Target, a nuclear transport factor 2 family protein from Henriciella: MSRETLKAVGETLVAANNDGSYKKLIDTIYDADCVSVESAPPPGGSAEAHGVEAIKGKWAWWEDNHDVHDTAAAGPYLHGEDRFGVVFSIDVTNKASGERVKMQEIALYTVKNGKIVREEFFY

Starting binder, a nanobody numbered sequentially along its chain: EVQLVESGGGLVQAGGSLRLSCVASGIINDDDLMAWYRQPPGNERDWVATIFSDVLLYADSVKGRFTVSRDNAKNTLYLQMNSLEPEDTATYYCWDVKNLIWGQGTLVTVSS

In silico complex, binder last:
């Protein structure tokens, strides 16, 4: 996989996130068996979600539980031959608690054969 | 094997327009993610525009001036470039994520 291809995958992910269209990427640049790793497990669950259907479920849960005021993605920051980092800035209100949270998190993406096979979130 | 061939580049005066084409040797569907990139002389490839499904994405530097589109019946991706500036001078590349392939590029030169 070339540096140009790795960079293009990262730029696609960042651009779609900044547009709000990132959910449509699941059928294009995500591997069907992609593993998504959260910094902490949700109550009663696992920090790992396996496969694109589990990832879609996480996105649906997030949207159901938060009012999103703003988000931004910065990057990609290439790492080695097969990874890139992204910094996400998030401004949300948790619907259940009413708490407004402004935070940043780092995501590390691993790419194989032009597809994202792993995403890890650090917060 | 799928190939991508760009065309429509050339020399144009600032403020002018060009339309680039990228013809794929294979079938293009609406769900296929395709993009335009450009490489200015002596620089890395920069993202220009992306199309997938009903989503159109543009780099800030080209918003309002460039339009990406495709004609699936002709297996062709287009880039309409208006209000060209000297900083748009670059080799323009087509990218297809499904086949993991880049075109060979078409040169656009914008003179002041």
């Amino acid at each position: 996989m070339s540096r140009e291809t790795l960079k293009a995958v990262g730029e696609t992910l960042v651009a779609a996130n900044n547009d709000g269209s990132y959910k449509k990427l699941i059928d294009t640049i995500y591997d069907a068996d992609c593993v998504s790793v959260e910094s902490a497990p949700p109550p009663g669950g696992s920090a790992e979600a396996h496969g694109v259907e589990a990832i879609k479920g996480k996105w649906a849960w997030w949207e159901d539980n938060h009012d999103v005021h703003d988000t931004a993605a910065a990057g990609p920051y290439l790492h080695g031959e097969d990874r890139f980092g992204v910094v996400f800035s998030i401004d949300v209100t948790n619907k259940a608690s009413g708490e407004r949270v402004k935070m940043q998190e780092i995501a590390l993406y691993t790419v194989k054969n032009g597809k994202i096979v792993r995403e890890e979130f650090f917060y | 094997e799928v190939q991508l061939v760009e065309s429509g580049g050339g020399l144009v005066q600032a403020g002018g327009s060009l339309r680039l084409s990228c013809v794929a040797s294979g079938i293009i569907n609406d769900d296929d993610l395709m993009a335009w990139y450009r490489q200015p002389p002596g620089n890395e490839r920069d993202w220009v525009a992306t199309i997938f499904s009903d989503v159109l994405l543009y780099a800030d530097s080209v918003k309002g001036r460039f339009t990406v589109s495709r004609d699936n019946a002709k297996n062709t991706l287009y880039l309409q470039m208006n209000s060209l500036e000297p900083e748009d001078t670059a080799t323009y590349y087509c990218w297809d994520v499904k086949n993991l392939i880049w075109g060979q590029g078409t040169l656009v030169t914008v003179s002041s």

The site lay mainly on the target's helices, from Arg3 to Leu25, bordered by loop residues Asp27 to Ile29, Asn113 and Gly114, and strand residue Lys115. All structures and binding changes here came from a computational model, and none was measured. Every edit was made to the binder's current lead, initially the starting design.

The first candidate changed Leu100 to Ile in CDR3, where leucine packed against the target's Asn113 and Gly114. With this edit, the binder likely ranked far below the current lead. The model could not place it reliably, so contacts offered no explanation.

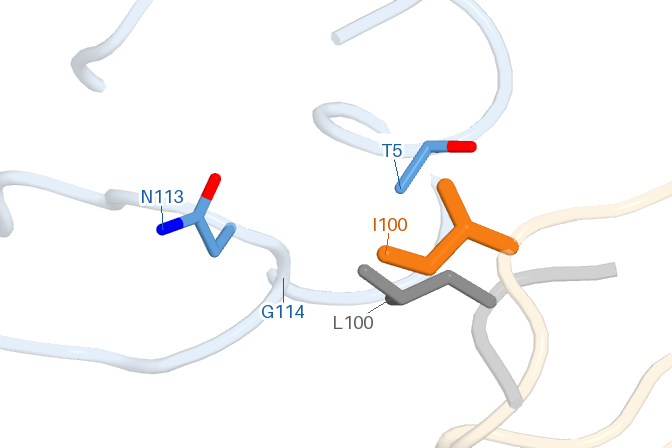
Leu100 to Ile, laid onto the earlier pose, with the old side chain gray, the new one orange and target residues Thr5, Asn113 and Gly114 blue. Dashes in these pictures mark polar contacts in a single prediction; the description keeps to bonds found in a majority of the models.

The next candidate combined Leu33 to Phe in CDR1 with Phe52 to Asn and Asp54 to Tyr in CDR2. On the target, Leu33 touched Thr12 and Thr28, Phe52 touched Lys24 and Leu25, and Asp54 formed a salt bridge with Lys24. The set was expected to weaken binding greatly. No dependable pose emerged, and no single edit could be blamed.

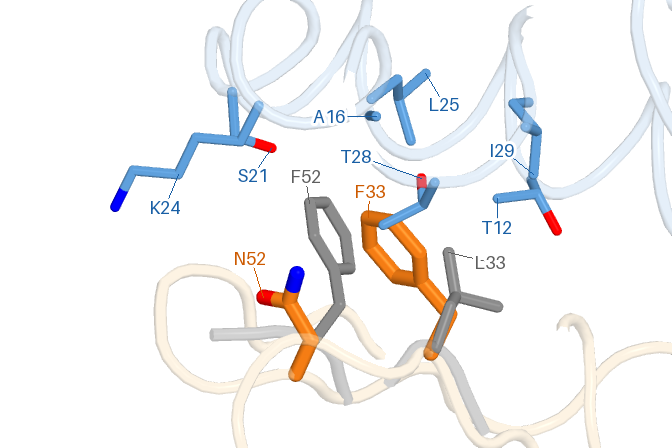
Leu33 to Phe and Phe52 to Asn, laid onto the earlier pose near target residues Thr12, Lys24, Leu25 and Thr28.

Ser53 to Asn altered a CDR2 residue that only grazed the target's Lys24. When it was applied, predicted binding weakened sharply. The pose became uncertain, for reasons the old contact did not reveal.

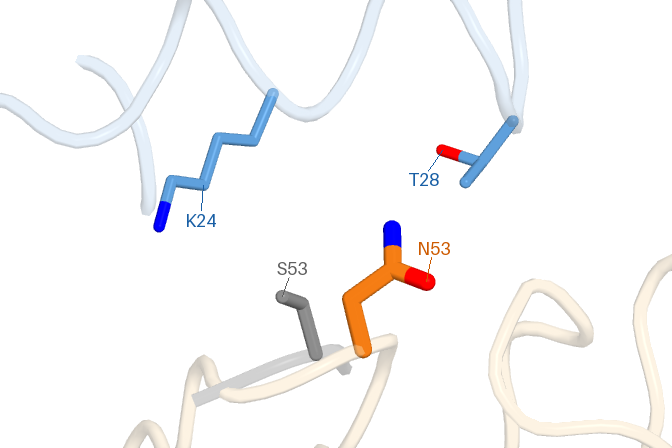
Ser53 to Asn, with target residues Lys24 and Thr28.

Val97 to His replaced a CDR3 residue that just brushed the target's Ile29 and Gly114. The candidate was computed to bind far better and became the current lead. Histidine packed against the target's Thr28 and Ile29 and hydrogen-bonded to the backbone of Gly114. Its polar ring probably reached partners that valine could not engage.

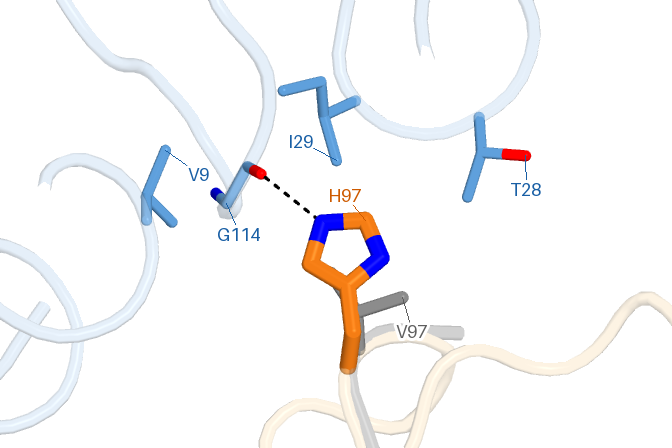
Val97 to His, with target residues Val9, Thr28, Ile29 and Gly114.

Val55 to Tyr and Leu57 to His in CDR2 came together with Trp95 to Phe in CDR3. On the target, Val55 rested against Ser21 and Lys24, Leu57 against Ala15, Ala16 and Asp19, and Trp95 against Ala8 and Val9. Predicted binding suffered badly. The arrangement of the complex was unresolved, leaving each edit's share unknown.

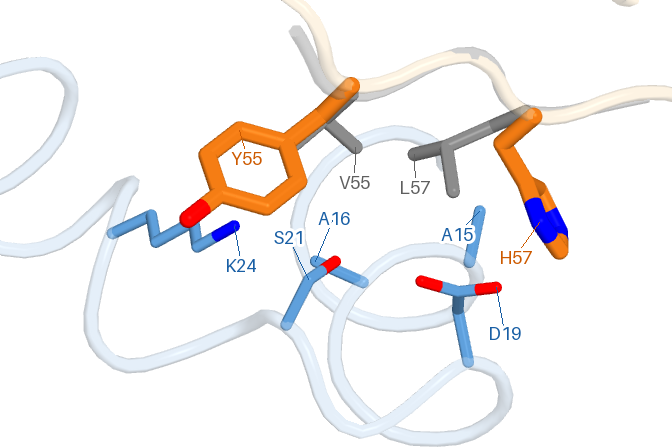
Leu57 to His and Val55 to Tyr, laid onto the earlier pose near target residues Ala15, Ala16, Asp19, Ser21 and Lys24.

Leu100 to Tyr revisited the residue lying against the target's Asn113 and Gly114. In predicted binding, the advantage went to the current lead by a wide margin. No trustworthy pose was found, though the ring may have been too bulky beside this loop.

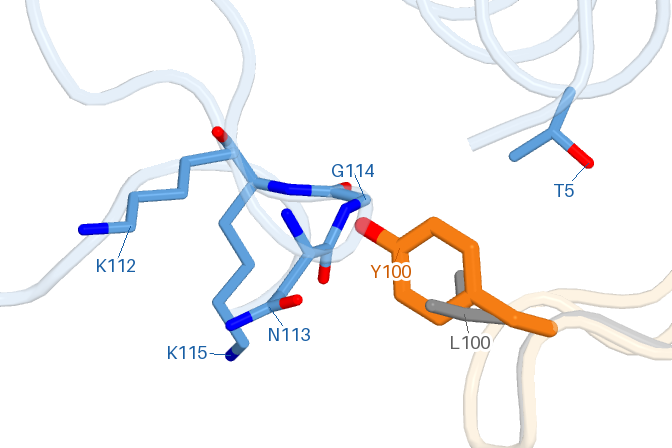
Leu100 to Tyr, laid onto the earlier pose near target residues Thr5 and Lys112 to Lys115.

Another candidate joined Ser53 to Asp, His97 to Ala and Leu100 to Ile. Ser53 had no steady partner, His97 engaged the target's Thr28, Ile29 and Gly114, and Leu100 met its Asn113 and Gly114. With these edits, the binder likely ranked above the current lead, and all three were kept.

Asp53 packed against the target's Lys24 and formed a salt bridge with it, the backbone of Ala97 hydrogen-bonded to the target's Lys115, and Ile100 preserved leucine's contacts. The binder's Phe52 lost touch with the target's Thr28. The new charge pair plausibly helped, but credit belonged to the set. Ile100 had fared badly alone, so its effect apparently depended on context.

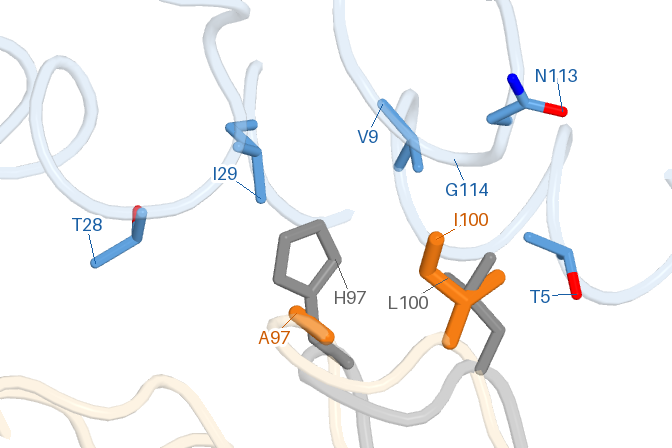
Leu100 to Ile and His97 to Ala, with target residues Thr28, Ile29, Asn113 and Gly114.

Ala97 to Ser added a hydroxyl to the residue whose backbone bonded to the target's Lys115. The edit was expected to weaken binding. That bond survived, so the contacts did not explain the loss. Perhaps the hydroxyl, unlike the earlier histidine, found no partner to repay the cost of shedding water.

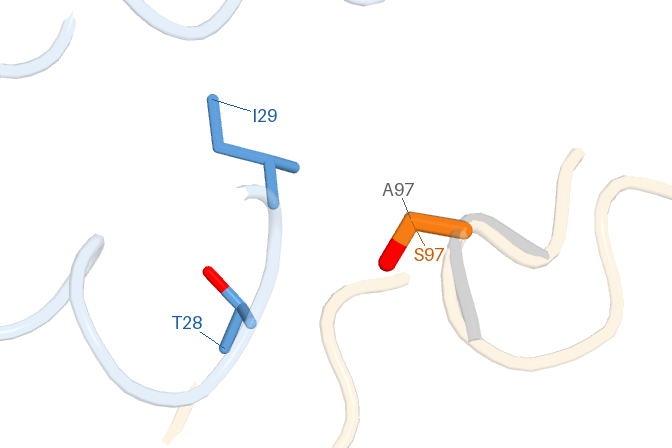
Ala97 to Ser, with target residues Thr28 and Ile29.

Trp95 to Val shrank the side chain covering the target's Ala8 and Val9. When it was applied, modelled binding fell steeply. The binder had no well-defined placement, possibly because valine could not cover this nonpolar helix face as a broad indole did.

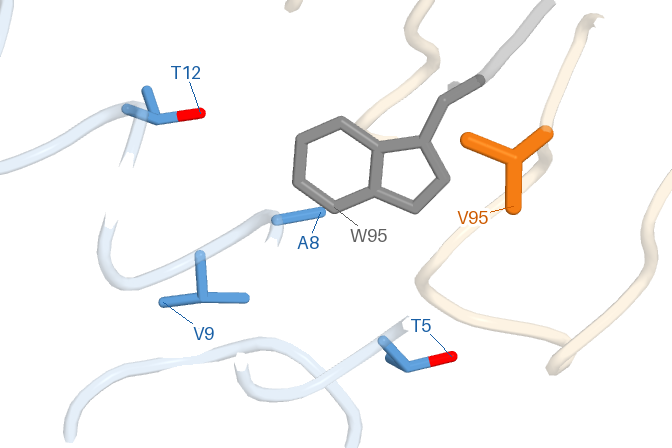
Trp95 to Val, with target residues Thr5, Ala8, Val9 and Thr12.

Leu33 to Arg, Asp54 to Gln and Leu57 to Lys were tried together. On the target, Leu33 touched Thr12 and Thr28, Asp54 paired with Lys24, and Leu57 lay on Ala15, Ala16 and Asp19. The candidate was computed to bind worse than the current lead.

Arg33 reached the target's Ala16, formed a salt bridge with Asp19 and hydrogen-bonded to Ser21, but Gln54 and Lys57 had no lasting contacts. The binder's Asp46 replaced its Glu44 as partner to the target's Lys7. Its Trp47 left the target's Ala15, and its Phe52 traded the target's Leu25 for Ser21. The new polar bonds apparently could not offset the lost packing and charge pairing.

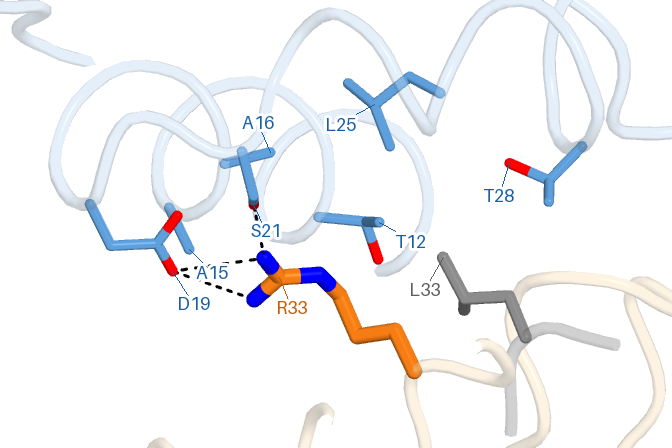
Leu33 to Arg, with target residues Thr12, Ala16, Asp19, Ser21 and Thr28.

The same positions, with the same original contacts, then took Leu33 to Asn, Asp54 to Asn and Leu57 to Pro. Predicted binding suffered severely. Asn33 only skimmed the target's Thr12 and Leu25, while Asn54 and Pro57 disengaged. The binder's Trp47, Asp53 and Val55 also lost packing, and new contacts from its Asp46, Val55 and Lys98 seemingly did not compensate.

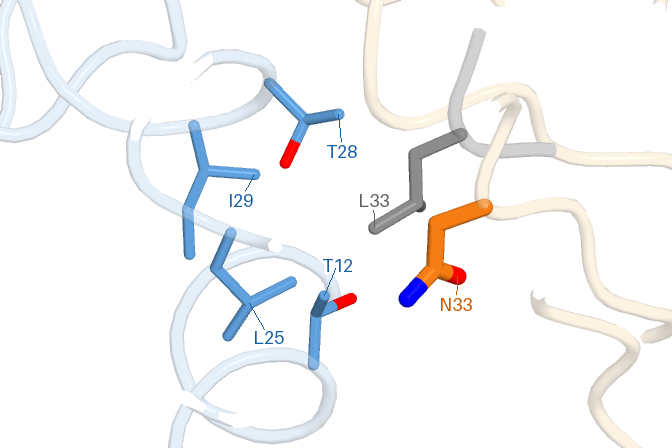
Leu33 to Asn, with target residues Thr12, Leu25, Thr28 and Ile29.

Leu33 to Pro changed only the residue touching the target's Thr12 and Thr28. The predicted advantage went to the candidate, which became the current lead. Proline packed against the target's Leu25 and Thr28. The binder's Phe52 gained the target's Ser21 and its Lys98 made a backbone hydrogen bond to the target's Lys115, although its Leu57 left the target's Ala16. A compact, nonpolar ring may have fitted snugly while stiffening CDR1.

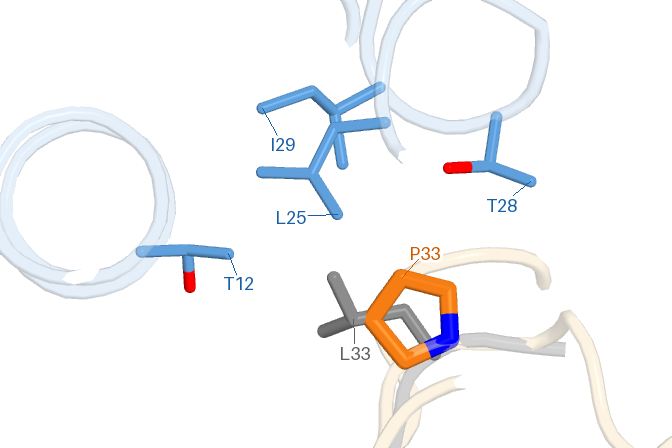
Leu33 to Pro, with target residues Thr12, Leu25, Thr28 and Ile29.

Phe52 to Trp enlarged a ring seated against the target's Ala16, Ser21, Lys24 and Leu25. With this edit, the binder likely ranked far below the current lead. Tryptophan kept those contacts except Ser21. The binder's Pro33, Trp47 and Val55 lost the target's Leu25, Ala15 and Ser21 respectively, though its Asp46 paired with the target's Lys7. The extra bulk probably pried neighboring residues away.

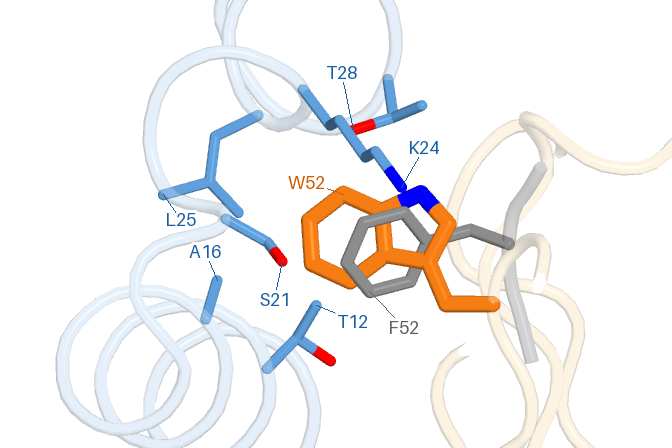
Phe52 to Trp, with target residues Ala16, Ser21, Lys24 and Leu25.

Ala97 to Arg placed a long, charged side chain on the residue bonded through its backbone to the target's Lys115. It was expected to weaken binding drastically. The model settled on no reliable pose. Since histidine had fitted here earlier, arginine's length or its charge near that lysine was a likelier cause than bulk alone.

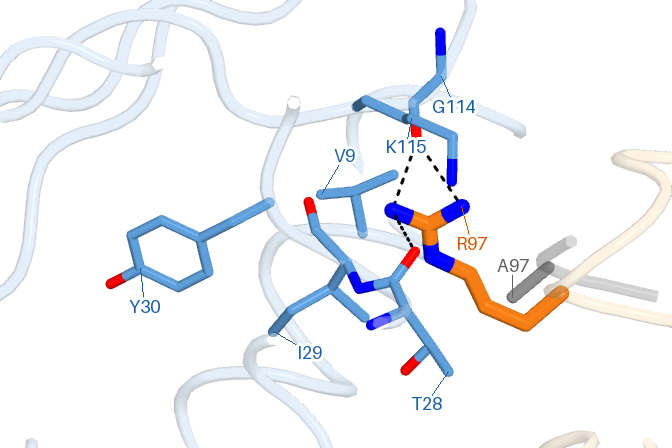
Ala97 to Arg, with target residues Thr28, Ile29, Gly114 and Lys115.

Asp32 to Tyr changed a CDR1 residue with no steady target contact. When it was applied, predicted binding strengthened, and the edit was carried forward. Tyrosine packed against the target's Thr28, while the binder's Pro33 shifted from that residue to the target's Thr12 and Ile29. The binder's Lys98 lost its backbone bond. The ring probably added useful packing at the edge of the site.

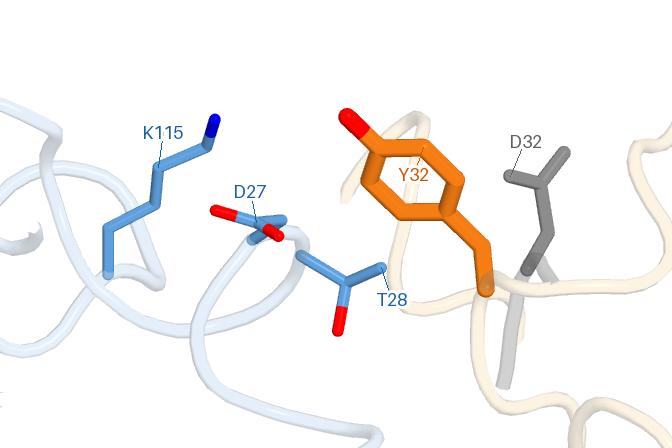
Asp32 to Tyr, with target residues Asp27, Thr28 and Lys115.

Asp53 to Gly removed a side chain that packed and formed a salt bridge with the target's Lys24. The candidate was computed to bind far worse than the current lead. Glycine made no stable contact, and the binder's Asp31 slipped off the target's Thr28. Losing the charge pair, perhaps along with a looser CDR2, was the likely cause.

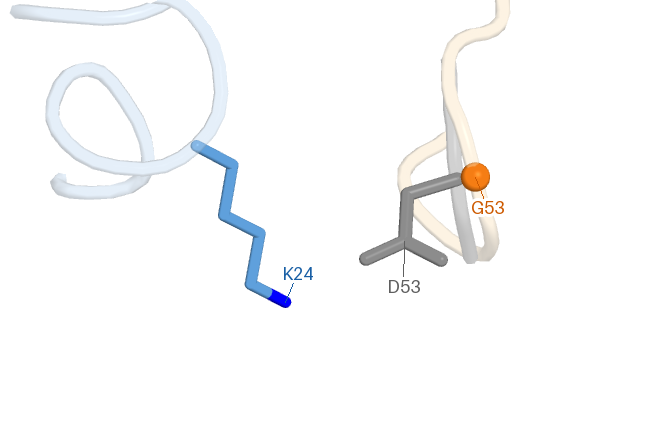
Asp53 to Gly, with target residue Lys24.

The best design overall carried Asp32 to Tyr, Leu33 to Pro, Ser53 to Asp, Val97 to Ala and Leu100 to Ile. It was predicted to bind far better than the start, with a confidently modelled interface.

Final sequence: EVQLVESGGGLVQAGGSLRLSCVASGIINDDYPMAWYRQPPGNERDWVATIFDDVLLYADSVKGRFTVSRDNAKNTLYLQMNSLEPEDTATYYCWDAKNIIWGQGTLVTVSS

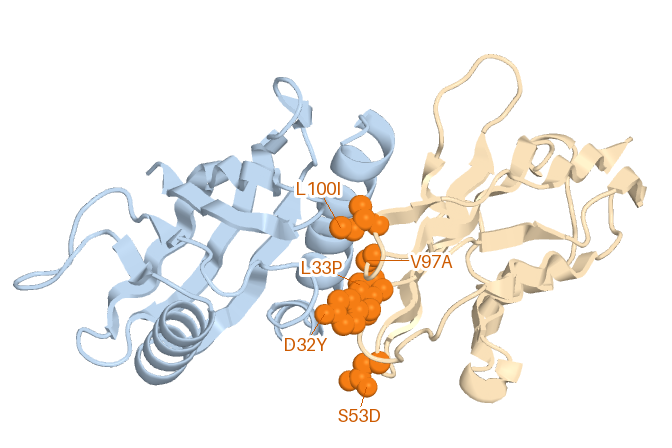
The whole final complex, with the target pale blue, the binder pale orange and the side chains that differ from the start as orange spheres.

The predictions favored a binder that covered the target's helices with closely fitted nonpolar groups: Trp95 on Ala8 and Val9, Phe52 on Ala16, Ser21, Lys24 and Leu25, and Pro33 on Thr12, Leu25 and Ile29. They also favored aromatic Tyr32 against the target's Thr28 and acidic Asp53 beside its Lys24. The binder's Asp54 shared that lysine, and its Val55 and Leu57 added packing, though these three were only edited in groups. Framework residues Tyr37, Glu44, Arg45, Trp47 and Trp102, never edited, held the target's helix from Glu4 to Ala15.

Binder position 97 suited alanine or, in an earlier background, histidine, while position 100 took leucine or, depending on context, isoleucine. The predictions argued against tryptophan at 52, asparagine or glycine at 53, valine at 95, serine or arginine at 97, and tyrosine at 100, and against trading established packing for new polar bonds.